# Fitting a nanobody to the helices of a terminase small subunit

How does a protein grip a surface where oily and charged groups sit side by side? The site studied here, on a terminase small subunit, is mostly helical and mixes isoleucine, leucine and tyrosine with lysine and glutamate. A binder has to cover the nonpolar parts without leaving buried polar groups short of partners.

Target sequence: MASKQTKAIILMVTTEKSQKEIAKEIGIDETTISRWKKQEDFNKAKKDYEREYLSSLSAKALRTLAELLDSNTDYVRLAAAKDILDRTGYKPTESIEMIRPVEETAESLAQLIEKQKAVQYAGQDG

Starting nanobody (VHH): QVQLQESGGGLVQPGGSLRLSCAASGRTSSFYQEGWFRQAPGKGREFVASIDFLGFAIDYTDSVKGRFTISRDNAKNTMYLQMNNLKPEDTATYYCARRDEVSFNYDPRNFDHWGQGTQVTVSS

Residues are numbered sequentially along each chain, without an antibody numbering scheme. Nothing was measured: the complexes were computed, and every effect on binding is a prediction drawn from those models.

At the start, the nanobody's CDR1 lay against target T14, Y53 and K60. CDR2 covered target Y49 through S56 and reached A2 and K7, while CDR3 met target K7, I10, L11 and E25. A script chose the mutations. Each candidate was built from and compared with the reference, meaning the best design up to that point.

## CDR2 and the target's tyrosines

The first candidate combined D52E and F56V in CDR2. Binder D52 had only grazed target Y49, while F56 had rested against target Y49 and E52. Predicted affinity rose, and the pair entered the reference.

The binder's new E52 packed against target I10 and hydrogen-bonded to Y49. V56 touched both of those residues, and binder F53 gained contact with target T14. Glutamate's extra methylene may have supplied useful reach while the smaller valine made room, though their contributions could not be separated.

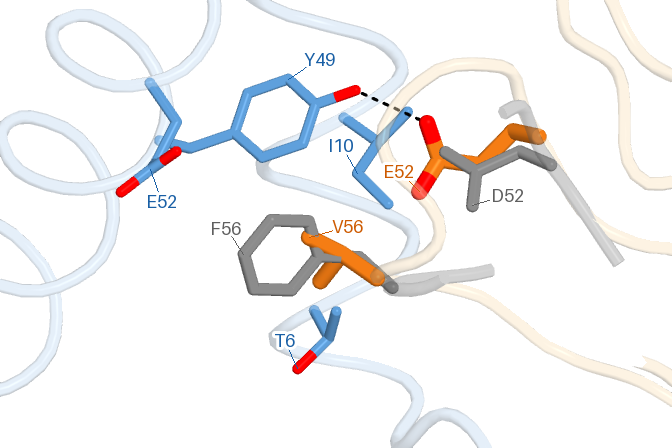
Binder mutations D52E and F56V beside target T6, I10, Y49 and E52, with old side chains gray, new ones orange and target residues blue. In every panel, a dashed line is a polar contact in that particular model; the text counts only contacts that most of the models share.

Next came F53L and I58W, also in CDR2. The F53 ring had lain against target T14 and Y53, and I58 had made a backbone-to-backbone hydrogen bond with target A2. Together the mutations were predicted to be harmful.

W58 kept that bond and added packing on target M1, but L53 merely brushed target S56, and binder V102 came away from I10. Leucine may have been a poor substitute for a broad, flat ring, although the tryptophan could share the blame.

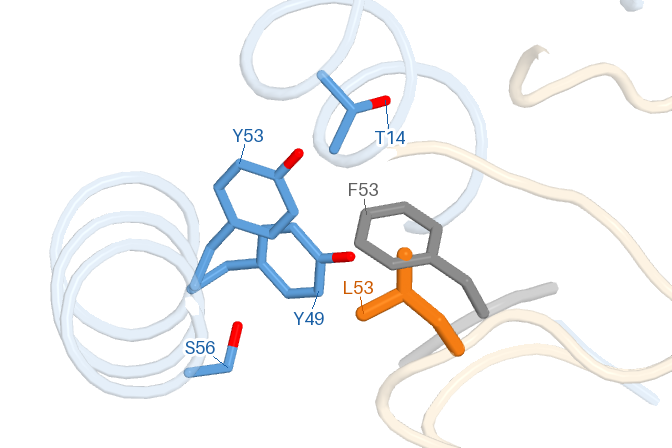
Binder F53L with target T14, Y49, Y53 and S56.

## Behind the contact surface

E34D shortened a CDR1 side chain that had no steady contact with the target. The modelled affinity went up, and the mutation was kept.

D34 made no steady contact either, while binder V102 shifted from target I10 to T14. An indirect effect on the loops is possible, but the contacts did not explain the gain.

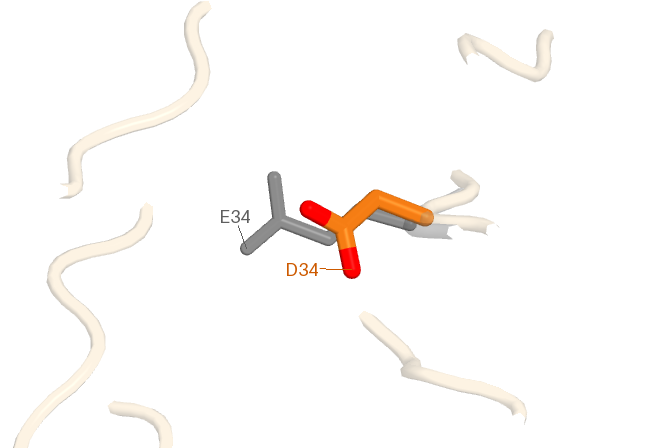
Binder E34D, with no target residue near enough to be drawn.

## Around target K7 and I10

One candidate paired D59E in CDR2 with F104L in CDR3. D59 had formed a salt bridge with target K7. F104 had nestled against target K7, I10 and L11, its backbone hydrogen-bonded to E25. Predicted affinity fell sharply.

The model could not place this nanobody with confidence, so there were no new contacts to interpret. Both substitutions look conservative, but altering two neighbors of the same lysine may have unsettled that whole patch.

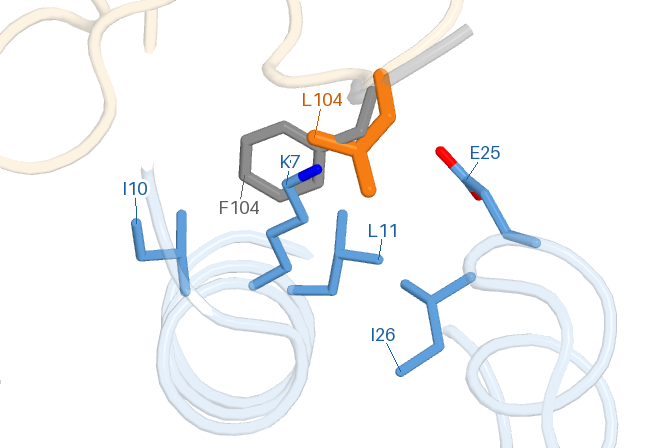
Binder F104L with target K7, I10, L11, E25 and I26.

In CDR2, E52D and V56Y restored the original aspartate and put a ring back at position 56. Binder E52 and V56 had each packed on target I10 and Y49, with the glutamate also hydrogen-bonding to Y49. This combination was predicted to be very harmful.

D52 still bonded to Y49, and Y56 lay against target Y49 and E52. Neither packed on I10, although binder V102 moved back there from T14. The hydrogen bond alone was apparently not enough, and CDR2's coverage of I10 seemed to matter.

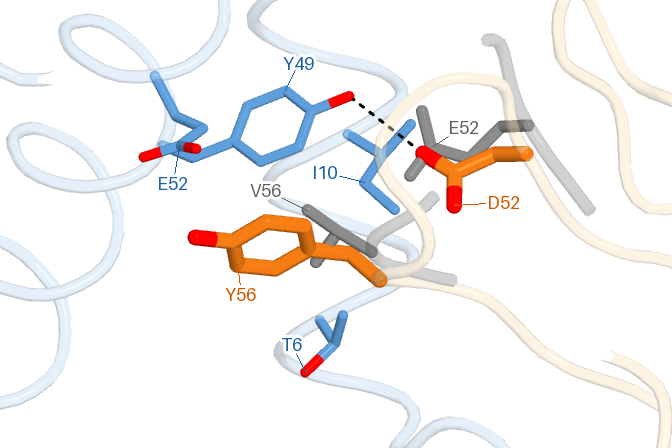
Binder E52D and V56Y with target T6, I10, Y49 and E52.

## Target T14 and the N-terminal end

F31A in CDR1 arrived with I58K in CDR2. F31 had packed on target T14 and Y53, while I58 held the backbone bond to A2. The pair was predicted to be helpful and was carried forward.

A31 kept only the T14 contact, K58 preserved the backbone bond, and binder V102 switched from T14 to I10. Removing a ring may have eased crowding, or lysine may have suited position 58 better than an oily side chain. Neither was tested alone.

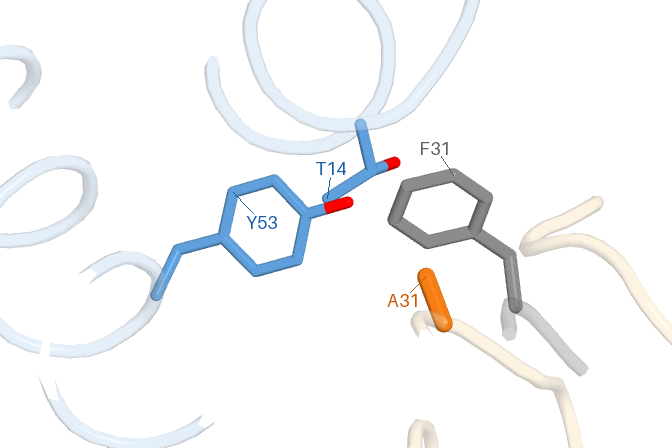
Binder F31A with target T14 and Y53.

A57P changed a CDR2 alanine that had lightly touched target A2 and I10. The result was a steep drop in predicted affinity.

Proline packed more closely on both residues, but binder V56 lost target Y49 and K58 lost its backbone bond to A2. Proline restricts the backbone and lacks an amide hydrogen, so it probably distorted this stretch at its neighbors' expense.

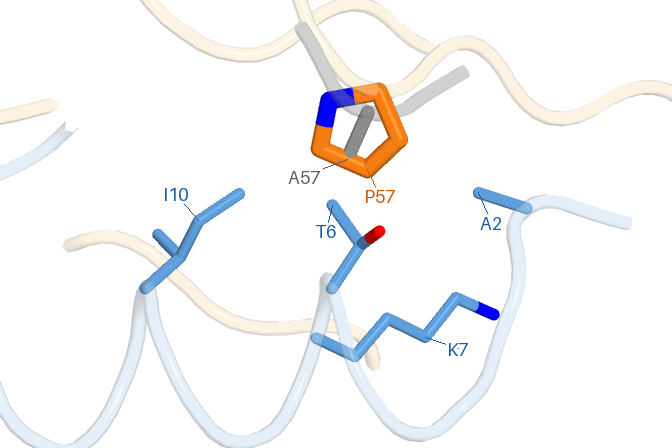
Binder A57P with target A2, T6, K7 and I10.

## The CDR3 patch

F104D placed an acid where the CDR3 ring had covered target K7, I10 and L11. Predicted affinity fell.

D104 formed a salt bridge with K7, touched target E25 and I26, and retained the backbone bond to E25. The packing on I10 and L11 was gone, however. The new ion pair apparently could not repay the lost nonpolar contact, and a carboxylate near E25 may have added repulsion.

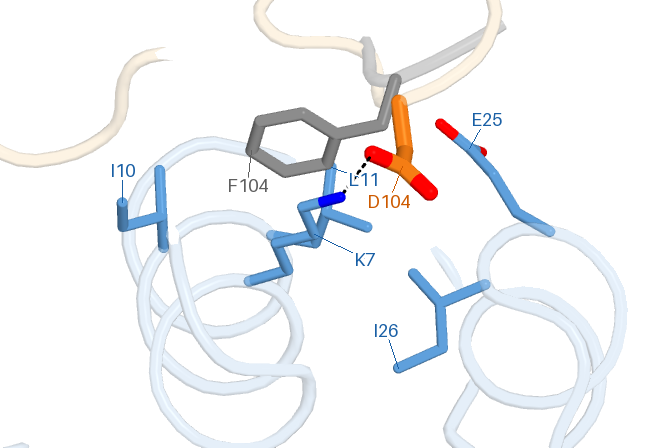
Binder F104D with target K7, I10, L11, E25 and I26.

## From target K60 to the CDR2 face

T28V in CDR1 was tried with E52L in CDR2. The T28 backbone had hydrogen-bonded to target K60, and binder E52 had combined I10 packing with its bond to Y49. The models showed a large fall in predicted affinity.

V28 only skimmed target R63. L52 still packed on I10 but could not hydrogen-bond to Y49. Binder A31 and F53 also left T14, and V102 left I10. The glutamate may have been holding the surrounding loops in register, though T28V could have contributed.

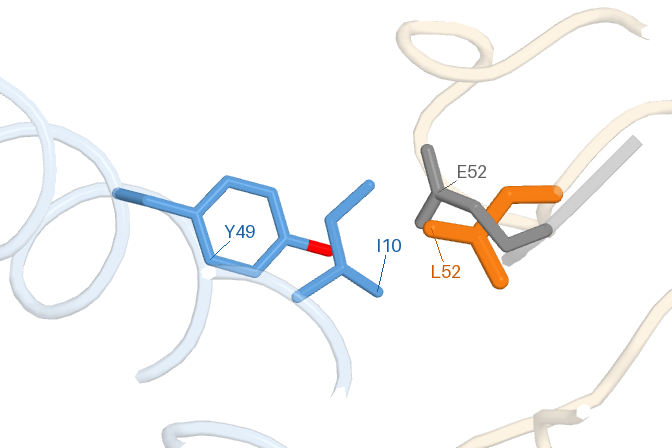
Binder E52L with target I10 and Y49.

A57S and K58T altered adjacent CDR2 positions, where alanine had brushed target A2 and I10 and lysine had made the backbone bond to A2. These mutations were predicted to be harmless but no real improvement, so the reference stayed.

S57 lightly touched target T6, K7 and I10, while T58 had no steady contact. The A2 bond therefore looked dispensable here, suggesting that its loss was not the whole problem with proline.

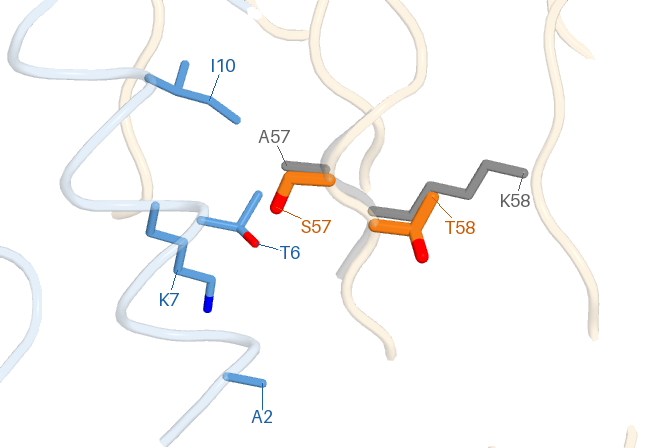
Binder A57S and K58T with target A2, T6, K7 and I10.

Another candidate introduced the aromatics S29W in CDR1 and D59Y in CDR2. S29 had just reached target K60, and D59 had supplied the salt bridge to K7. Predicted affinity dropped markedly.

W29 packed on K60, but Y59 found no steady partner. Binder R27 also came up against target R63, bringing like charges together. The lost salt bridge and the new repulsion were both plausible causes.

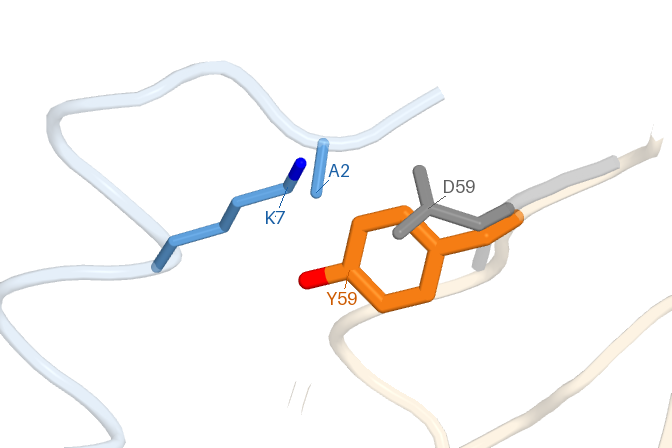
Binder D59Y with target A2 and K7.

E52V and L54A shrank two CDR2 side chains. Binder E52 had linked target I10 and Y49, and L54 had spread across target Y49, E52 and Y53. The prediction was that the pair would be strongly harmful.

V52 kept only I10, and A54 only Y53. Binder A57 gained packing on I10 and the V102 backbone bonded to target K17, but V102 lost I10, while A31 and F53 lost T14. Those losses echoed the E52L candidate, again suggesting a need for the bond to Y49, although the smaller residue 54 may also have hurt.

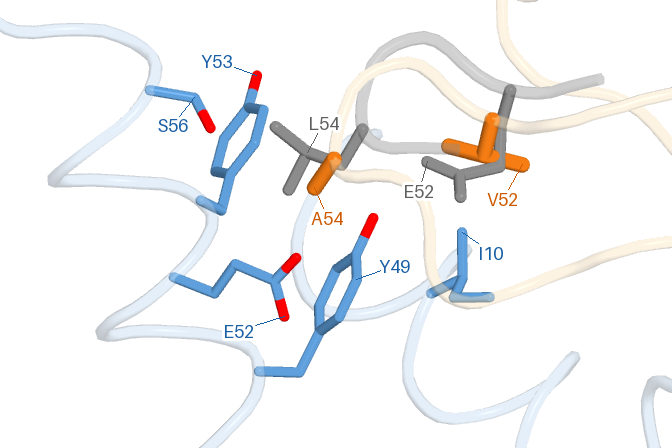
Binder E52V and L54A with target I10, Y49, E52, Y53 and S56.

## CDR1 and its partner loops

R27Y in CDR1 accompanied F104Q in CDR3. R27 had no steady target contact, whereas F104 sat on target K7, I10 and L11. Affinity was predicted to fall.

Y27 made only glancing contact with target K60. Q104 packed on K7 and I26 and kept the backbone bond to E25 but, like aspartate, gave up I10 and L11. Since glutamine is neutral, missing nonpolar coverage was a likelier common explanation than charge.

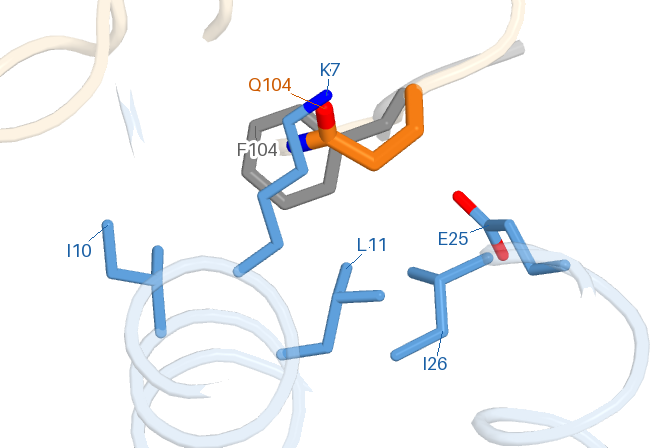
Binder F104Q with target K7, I10, L11, E25 and I26.

S30D in CDR1 was combined with K58R in CDR2. S30 had grazed target Y53, L57 and K60, and K58 had bonded through its backbone to A2. Predicted affinity held about level, and neither mutation was adopted.

D30 packed on L57 and formed a salt bridge with K60, while R58 kept the backbone bond. Ion pairs at the rim of an interface often add little, perhaps here too, because water already satisfies both charges.

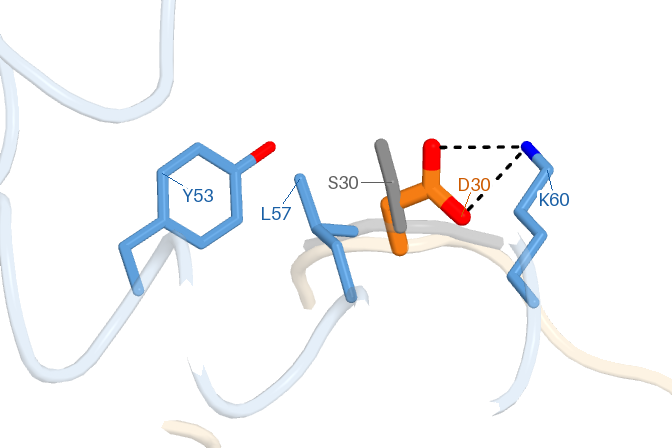
Binder S30D with target Y53, L57 and K60.

A31S in CDR1 and F53P in CDR2 replaced two residues that packed on target T14, with F53 also touching target Y53. They were predicted to be harmful together.

S31 hydrogen-bonded to the T14 backbone and the binder's S30 backbone bonded to Y53, but P53 had no steady contact. Binder K58 lost its bond to A2, and V102 slid from I10 to T14. As with F53L, losing the ring was a likely cost, possibly compounded by proline's rigidity.

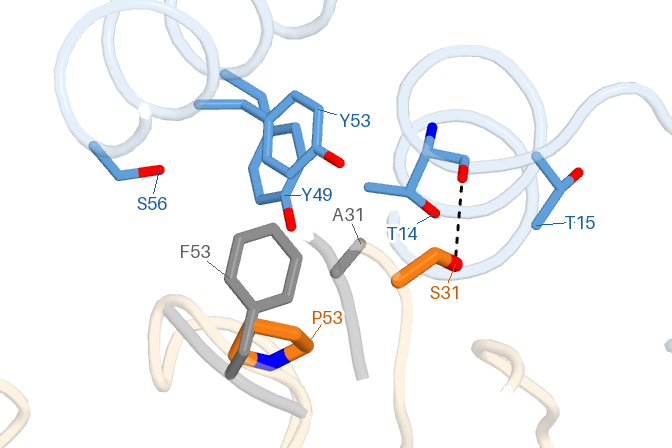
Binder A31S and F53P with target T14, T15, Y49, Y53 and S56.

## The interface as a whole

The best design overall carried F31A, E34D, D52E, F56V and I58K. Its interface was modelled with confidence, and its predicted affinity was far above that of the starting nanobody.

Final sequence: QVQLQESGGGLVQPGGSLRLSCAASGRTSSAYQDGWFRQAPGKGREFVASIEFLGVAKDYTDSVKGRFTISRDNAKNTMYLQMNNLKPEDTATYYCARRDEVSFNYDPRNFDHWGQGTQVTVSS

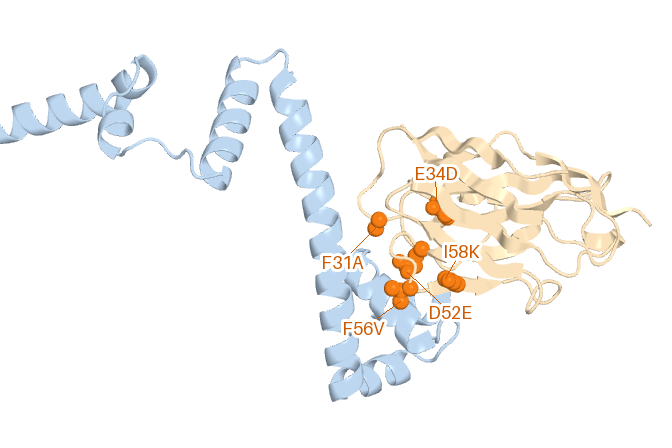
The final complex, with the target pale blue, the binder pale orange and side chains that differ from the start shown as orange spheres.

The predictions favor a binder that covers target I10 from both CDR2 and CDR3 while giving Y49 a hydrogen-bond partner. Glutamate at binder position 52 both packed and bonded, best accompanied by a compact valine at 56 and a leucine at 54 across the tyrosines. The models also favor phenylalanine at 104 over target K7, I10 and L11, phenylalanine at 53 against T14 and Y53, and aspartate at 59 facing K7. Of these positions, only 104 was changed on its own, so the other preferences are less certain.

Alanine was enough at binder position 31, aspartate was preferred to glutamate at 34 for unclear reasons, and positions 30 and 58 accepted other polar residues. The predictions argue against proline at 57, purely nonpolar side chains at 52, and trading the ring at 104 for a polar group, even one that makes a salt bridge.